Side-chain swaps in a minibinder against deoxycytidylate deaminase

The starting design was a 77-residue helical minibinder, modelled with three of its helices and a connecting loop against a patch of strands, helices and loops on deoxycytidylate deaminase. Every structure and outcome described here was computed, and none was measured.

Target sequence: MLSQTYMQIAYLIAKNSKCVSWKVGALIEKDGRIISTGFNGTPAGQVNCSCHAHKSGWLDDDGKMIPEKRPEHSAWSQKNEIHAELNAILFAARNGVSIEGASMWCTASPCPDCAKAIANSGIKHLYYCDTYDRNGGRDWADILDKADITVTRIPKALLTDLKGIDNG

Starting design: SPEVLRAQAFWIRQNRVPLKRAKEVAADIKEAIENTKGLSSEPQKRNLKALKEFLADLKDYIAELKALGFTDSDKLQ

Predicted structure:
Amino acid sequence: MLSQTYMQIAYLIAKNSKCVSWKVGALIEKDGRIISTGFNGTPAGQVNCSCHAHKSGWLDDDGKMIPEKRPEHSAWSQKNEIHAELNAILFAARNGVSIEGASMWCTASPCPDCAKAIANSGIKHLYYCDTYDRNGGRDWADILDKADITVTRIPKALLTDLKGIDNG
Amino acid sequence: SPEVLRAQAFWIRQNRVPLKRAKEVAADIKEAIENTKGLSSEPQKRNLKALKEFLADLKDYIAELKALGFTDSDKLQ
């Protein structure tokens, strides 16, 4: 499978996220097989970001984040949402699937907390596309580098539209 | 990994990626090189070398397209 195909699948997984700000998708691949997936969201059975944002009055009439409400959403998200990377790791753990020696393909660069989780998970390669610079630049990359985990950015311009699917 | 980057470089040439898109990929690779600057592990040094080789090959490909008279509005394939 082409490397850009894994990243395109991660972007499709990201579309399942109900987050009103960032939709992030991740997958864990070993020996060419996808063995886990994740997207950012609240824990199962809890109110999702979209529903909470509507009830809190954070969205305008078009369903877009009101800029003045962004700090409230950010604080809520840090408290209540799980990142795609951690959800992918936890899904594998919950199902008893070893990720030792695997690769992670994530649509966005991880935050430092997710980088620490990845560093101790047995993952050996991180592939990312978009740079998420909310939490201080390069700390996540330094964490992974010290753990001998490769960090490779996939060029966003290589990602193709899925419109080439003829029957659908 | 270096193998992933080499495969992407080969894919660009084999599929005759258009000039405008090739330039956008070059910009992304330059940013990727900057993002790995200062990382010191041996695996990451190999990745950095591979990124620089990819950029050099991509610059050669872009120059070849320009020499043939292609522009940013041209579509290849």
């Amino acid at each position: 499978m082409l490397s850009q195909t894994y990243m395109q699948i991660a972007y499709l997984i990201a579309k399942n996220s109900k987050c009103v700000s960032w939709k992030v998708g991740a997958l864990i691949e070993k020996d060419g097989r996808i063995i886990s997936t994740g997207f950012n969201g609240t824990p199962a059975g809890q109110v999702n970001c979209s529903c909470h944002a509507h009830k809190s009055g954070w969205l305008d009439d078009d369903g877009k984040m009101i800029p003045e409400k962004r700090p409230e959403h950010s604080a809520w998200s840090q408290k209540n949402e799980i990142h795609a990377e951690l959800n992918a790791i936890l899904f594998a753990a919950r199902n008893g699937v070893s990720i030792e020696g695997a690769s992670m393909w994530c649509t966005a660069s991880p935050c430092p907390d997710c980088a620490k989780a990845i560093a101790n998970s047995g993952i050996k390669h991180l592939y990312y596309c978009d740079t998420y610079d909310r939490n201080g630049g390069r700390d996540w990359a330094d964490i992974l580098d010290k753990a001998d985990i490769t960090v490779t950015r996939i060029p966003k311009a290589l990602l193709t539209d899925l419109k080439g699917i003829d029957n659908g | 990994s270096p193998e992933v980057l080499r495969a992407q470089a080969f894919w660009i040439r084999q599929n005759r990626v258009p000039l405008k898109r090739a330039k956008e990929v070059a910009a992304d690779i330059k940013e990727a090189i900057e993002n790995t600057k200062g990382l010191s592990s041996e695996p990451q040094k190999r990745n950095l070398k591979a990124l620089k080789e990819f950029l050099a090959d991509l610059k050669d490909y872009i120059a070849e397209l320009k020499a043939l008279g292609f522009t940013d509005s041209d579509k290849l394939q």

At the binder's N-terminus, Ser1 and Val4 met target Tyr127, while the first helix continued past target Leu2, Ser3 and Leu158. The second helix ran along the target segment from Arg153 to Leu158. The loop after it lay against target Ala141 and Asp145, and the third helix reached the target strand carrying Val151 and Thr152. Each variant was made from, and compared with, the best design up to that point, called the parent.

Asp28Leu, in the binder's second helix, sharply diminished predicted affinity relative to the starting design. The aspartate had rested on target Pro155 and hydrogen bonded to the backbone of target Lys156 and Ala157. Leucine has a similar branched shape but no polar atoms in its side chain, so it probably left those backbone groups without a partner. The variant could not be placed reliably on the target, and the swap was dropped.

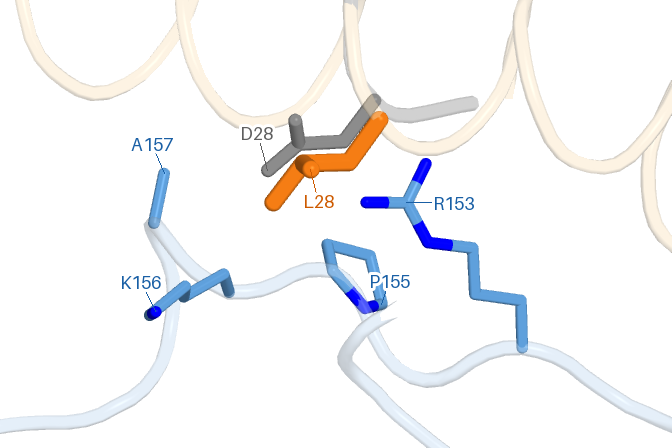
Asp28Leu laid onto the parent's pose, with the old side chain in gray, the new one in orange, and target Arg153, Pro155, Lys156 and Ala157 in blue. Only one of the repeated predictions is pictured each time, with dashes for its possible hydrogen bonds; only those that persist from model to model count as bonds in the text.

With Ser1Leu, at the binder's N-terminus, modelled engagement with the target faded. Serine had hydrogen bonded to target Tyr127 through both its backbone and its side chain. No dependable pose emerged for leucine, but the missing hydroxyl is a plausible cause, since a small polar group can bond to a tyrosine where a hydrocarbon cannot. Serine stayed.

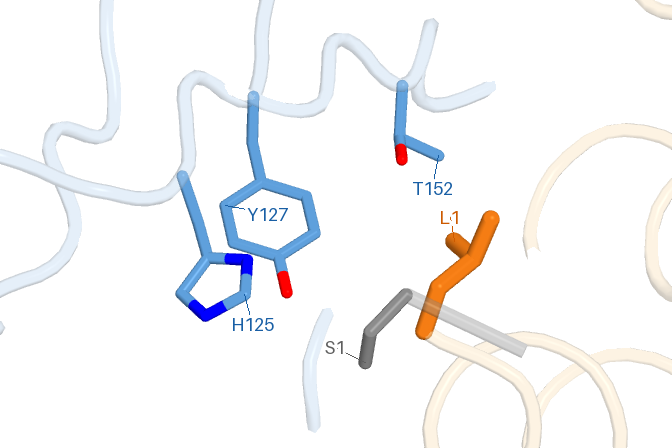
Ser1Leu beside target His125, Tyr127 and Thr152.

Owing to Asp28Met, back in the second helix, the complex was predicted to weaken. The penalty was milder than for leucine, perhaps because a flexible, unbranched chain is easier to accommodate, although the pose was too uncertain to confirm this. Methionine is also a poor substitute for a carboxylate facing the backbone of target Lys156 and Ala157. The starting design remained the parent.

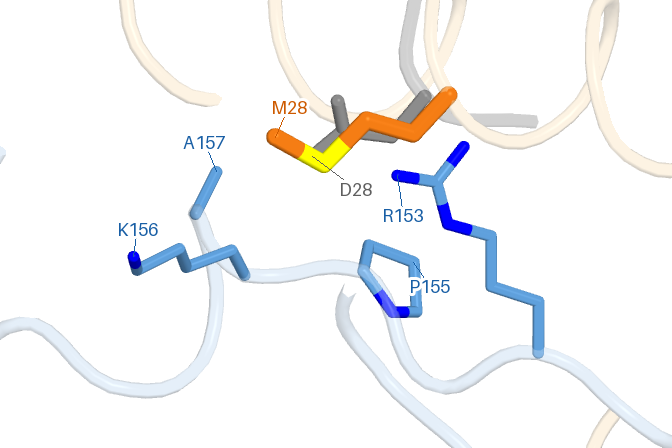
Asp28Met with target Arg153, Pro155, Lys156 and Ala157.

The Asp28Glu variant's predicted affinity for the target increased greatly. Glutamate kept the contact with target Pro155 and the hydrogen bonds to the backbone of Lys156 and Ala157, and it added packing against Lys156. Its extra methylene seems to have let the same acidic group sit more comfortably. Elsewhere, binder Asn35 lost its hydrogen bond to target Tyr128, and the backbone of binder Lys37 lost its bond to target Arg138, apparently an affordable price. This variant became the parent.

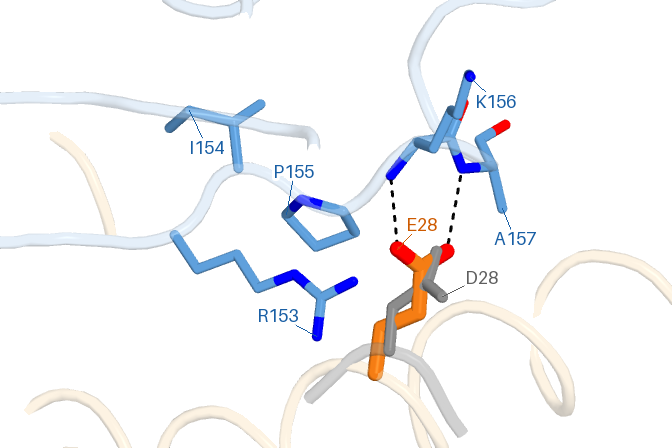
Asp28Glu against the target segment from Arg153 to Ala157.

Glu31Trp, about a turn further along the second helix, left computed affinity far below that of the new parent. Glutamate had formed a salt bridge with target Arg153. Tryptophan can stack against arginine, but here the prediction settled on no trustworthy arrangement. The ring may have been too bulky for the site, though this swap could not separate added size from lost charge. It was discarded.

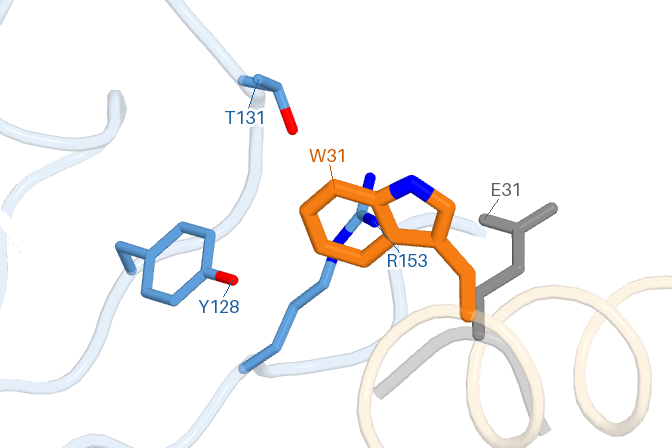
Glu31Trp near target Tyr128, Thr131 and Arg153.

With Leu39Asn, in the loop between the second and third helices, predicted engagement fell away steeply. Leucine had lain against Ala141 and Asp145 on a target helix. Asparagine is close in size but polar, and burying an amide is costly unless it finds hydrogen-bond partners. The variant had no reliable pose, so the loss of hydrophobic packing is only the likely explanation. Leucine was retained.

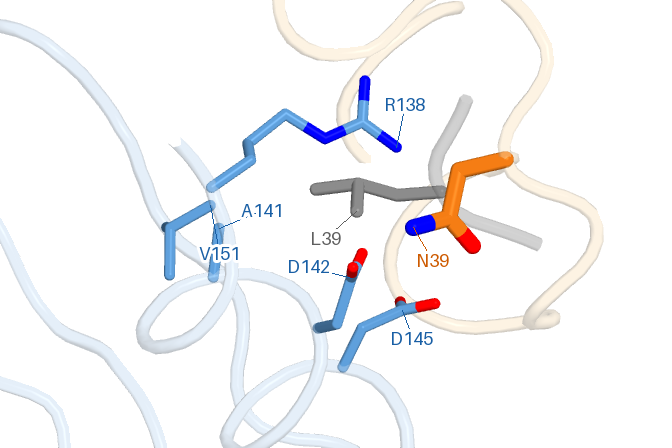
Leu39Asn laid onto the parent's pose, with target Arg138, Ala141, Asp142 and Asp145.

Pro43Tyr, early in the third helix, weakened the modelled complex severely. Proline had only grazed target Asp148 and Thr150, and the tyrosine's position was unresolved, so the contacts do not explain the size of the loss. Proline may have helped to shape the start of the helix, or there may have been no room for an aromatic ring. The parent was unchanged.

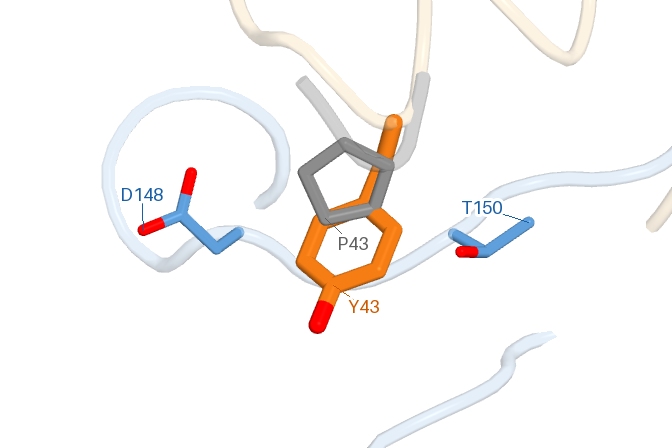
Pro43Tyr beside target Asp148 and Thr150.

For Val4Thr, in the first helix, expected affinity decreased greatly. In the parent, valine nestled against target Trp105 and Tyr127. Threonine has almost the same shape, with a hydroxyl in place of a methyl group, which suggests that this aromatic patch needed a nonpolar partner. No convincing bound structure was found, and valine was kept.

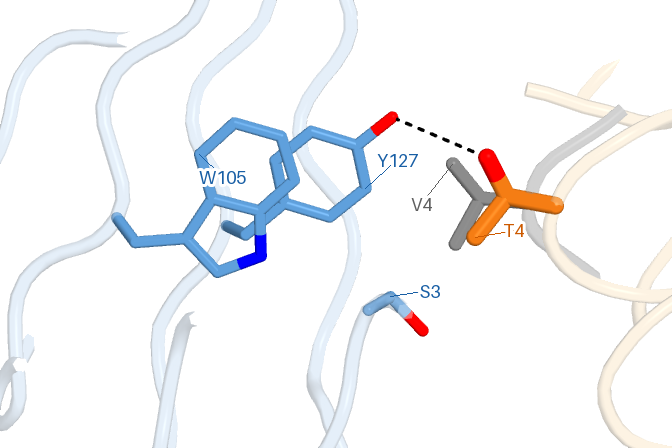
Val4Thr with target Ser3, Trp105 and Tyr127.

Arg21Gln, in the second helix, diminished predicted affinity relative to the parent. Arginine had hydrogen bonded to the backbone of target Ala157 and Leu158, bonded to Thr160, and formed a salt bridge with Asp161. Glutamine preserved only the bond to the Ala157 backbone. Being shorter and neutral, it apparently could not span this stretch as the guanidinium group had, and the swap was set aside.

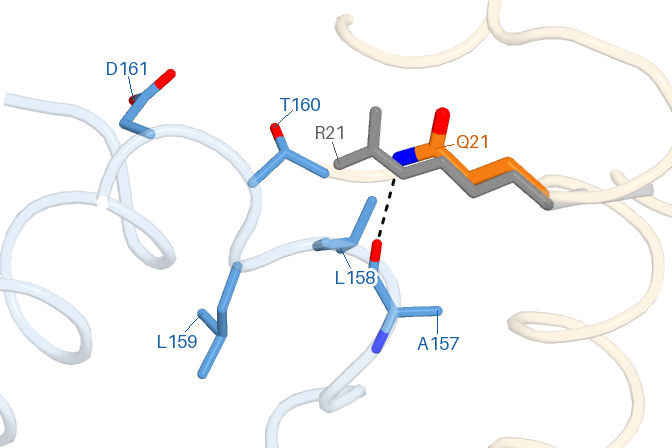
Arg21Gln along the target segment from Ala157 to Asp161.

With Gln44Ile, in the third helix, modelled engagement faded drastically. Glutamine had hydrogen bonded to the backbone of target Val151, in a strand. An isoleucine side chain cannot make that bond, and its branching close to the main chain may also have been awkward. The variant's placement was uncertain, and it went no further.

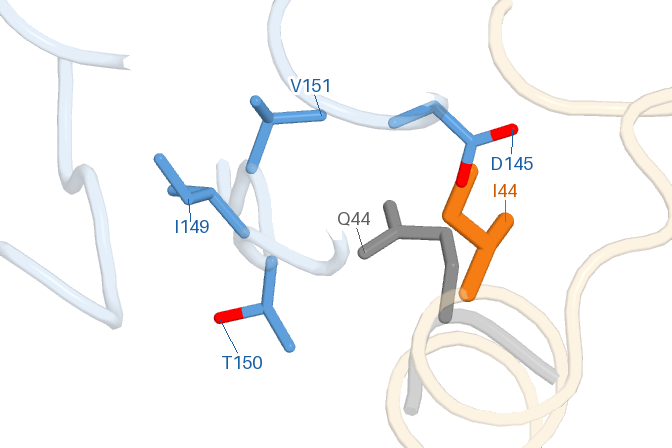
Gln44Ile laid onto the parent's pose, with target Asp145, Ile149, Thr150 and Val151.

Owing to Glu28Phe, in the second helix, the computed complex became much weaker. The swap removed the carboxylate that had bonded to the backbone of target Lys156 and Ala157, and no credible pose remained. Together with leucine and methionine, phenylalanine suggested that hydrophobic bulk near target Pro155 could not replace those hydrogen bonds. Glutamate stayed.

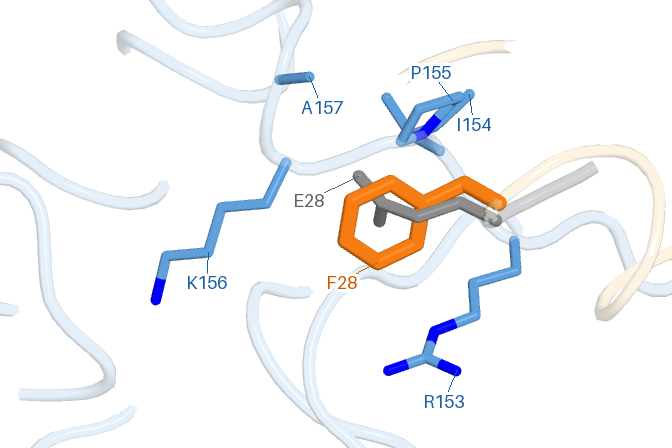
Glu28Phe against the target segment from Arg153 to Ala157.

For Gln8Lys, in the first helix, predicted affinity decreased sharply. Glutamine had hydrogen bonded to target Ser3 while leaning on target Leu158. Lysine brings a positive charge and, unlike an amide, cannot accept a hydrogen bond, either of which may have counted against it here. Its own contacts could not be established, and the swap was dropped.

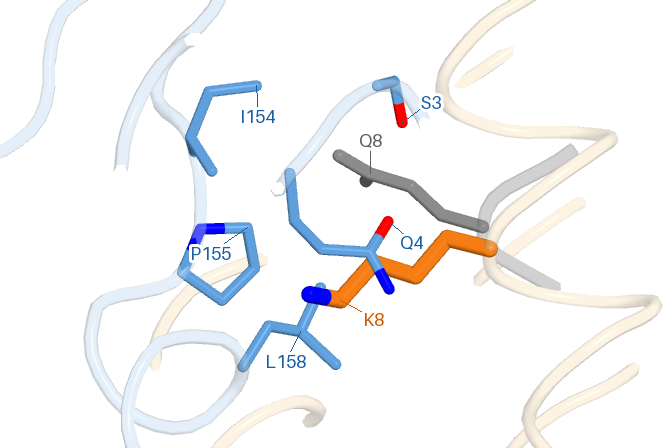
Gln8Lys laid onto the parent's pose, with target Ser3, Gln4, Ile154, Pro155 and Leu158.

Ala32Gln, in the second helix, improved predicted affinity over the parent. Alanine had scarcely reached target Arg153, whereas glutamine lay along that residue and hydrogen bonded to its backbone. The arginine also changed partners, giving up its salt bridge with binder Glu31 for one with binder Glu28. The longer side chain probably helped by filling unused space with a well-placed polar group. The exchange also suggests that the Glu31 bridge was replaceable, so its loss alone may not explain the tryptophan result. This variant, carrying Asp28Glu and Ala32Gln, became the parent.

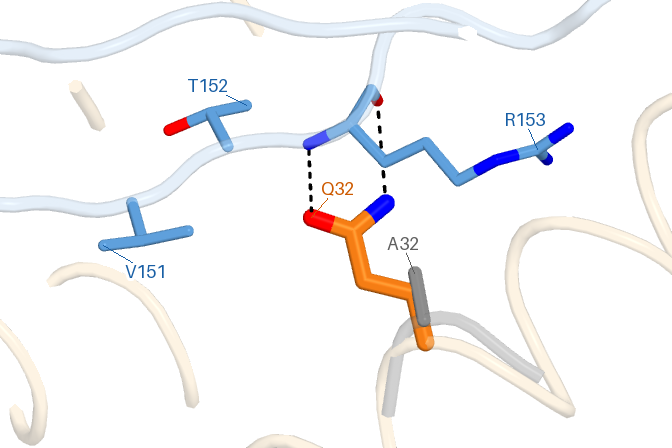
Ala32Gln beside target Val151, Thr152 and Arg153.

With Gln44Asn, in the third helix, modelled engagement intensified. Asparagine kept the hydrogen bond to the backbone of target Val151, added bonds to target Asp145 and the backbone of Ile149, and settled against Thr150. Binder Ser1 also gained contact with target His125. One methylene shorter than glutamine, asparagine seems to have held its amide within reach of several polar partners that isoleucine could not have served. The swap was carried forward in the new parent.

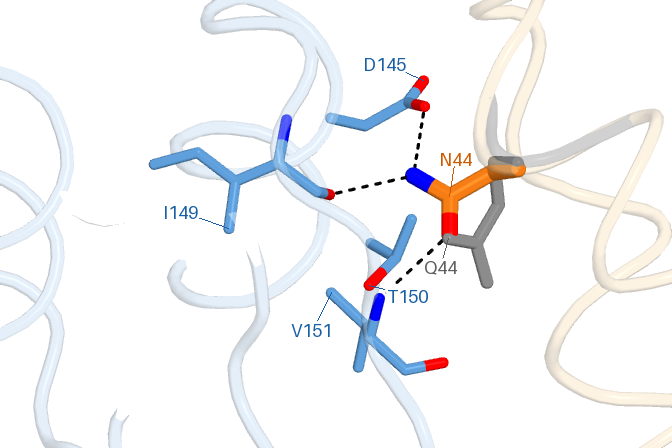
Gln44Asn with target Asp145, Ile149, Thr150 and Val151.

Owing to Val25Tyr, in the second helix, the complex was predicted to weaken. Valine had fitted against target Pro155, Ala157 and Leu158, but tyrosine touched only the last two. Binder Ile12 also lost contact with target Leu158, as did binder Ile29 with target Pro155. The large ring probably wedged this hydrophobic cluster apart, and valine was retained.

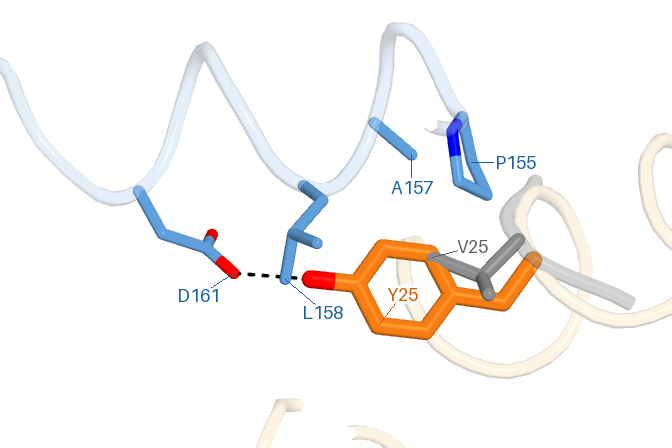
Val25Tyr near target Pro155, Ala157, Leu158 and Asp161.

For Ser41Phe, in the loop before the third helix, computed affinity decreased greatly. Serine had hydrogen bonded to target Asp145 through both backbone and side chain. Phenylalanine kept the backbone bond and spread onto target Asp148, Ile149 and Thr150, but had no hydroxyl to offer. Elsewhere, binder Arg21 gained packing against target Ala157, and binder Glu31 and Lys37 recovered their links to target Arg153 and Arg138, while binder Ser1 lost its hold on target His125 and Tyr127. The ring may have shifted the whole binder, with the lost hydrogen bonds outweighing the added contacts. The swap was discarded.

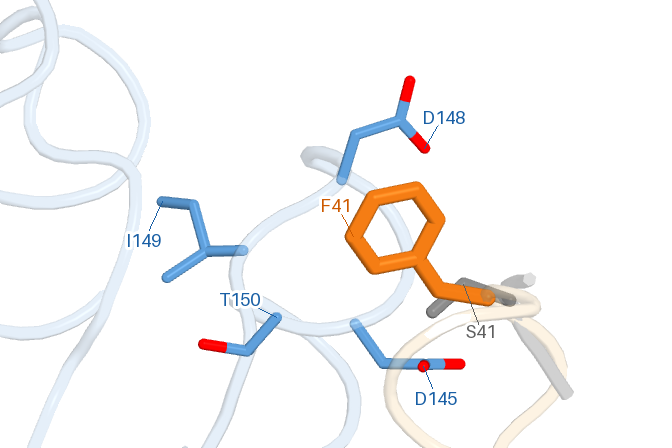
Ser41Phe with target Asp145, Asp148, Ile149 and Thr150.

The best design overall carried Asp28Glu, Ala32Gln and Gln44Asn. It ranked far above the starting design in predicted binding, and its interface was modelled with confidence.

Final design: SPEVLRAQAFWIRQNRVPLKRAKEVAAEIKEQIENTKGLSSEPNKRNLKALKEFLADLKDYIAELKALGFTDSDKLQ

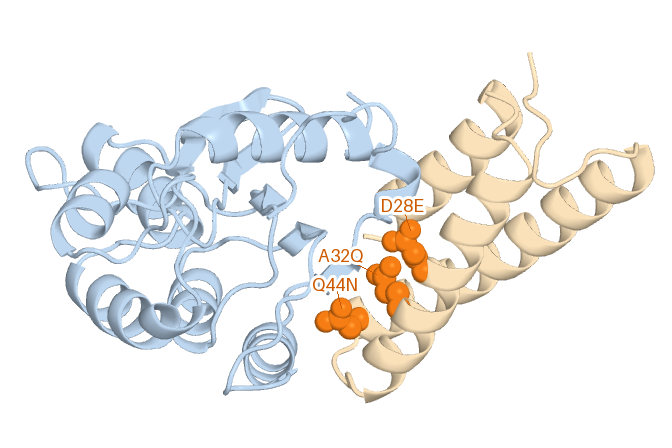
The final complex, with the target in pale blue, the binder in pale orange, and the side chains from Asp28Glu, Ala32Gln and Gln44Asn as orange spheres.

The predictions favored a binder that meets this target's exposed backbone with polar side chains of suitable length. On the binder, that meant glutamate at position 28 for target Lys156 and Ala157, glutamine at 32 for target Arg153, asparagine at 44 for target Ile149 and Val151, and arginine at 21 for target Ala157 and Leu158. They also favored keeping binder Ser1, Gln8 and Ser41 as partners for target Tyr127, Ser3 and Asp145, respectively.

Nonpolar contacts were best served by modest aliphatic side chains: binder Val4 against target Trp105 and Tyr127, binder Val25 against target Pro155 and Leu158, and binder Leu39 against target Ala141. The predictions argued against trading hydrogen-bonding side chains for hydrophobic ones, against polar residues at binder positions 4 and 39, and against lysine at 8. Aromatic rings fared worse wherever they were introduced, at binder positions 25, 28, 31, 41 and 43.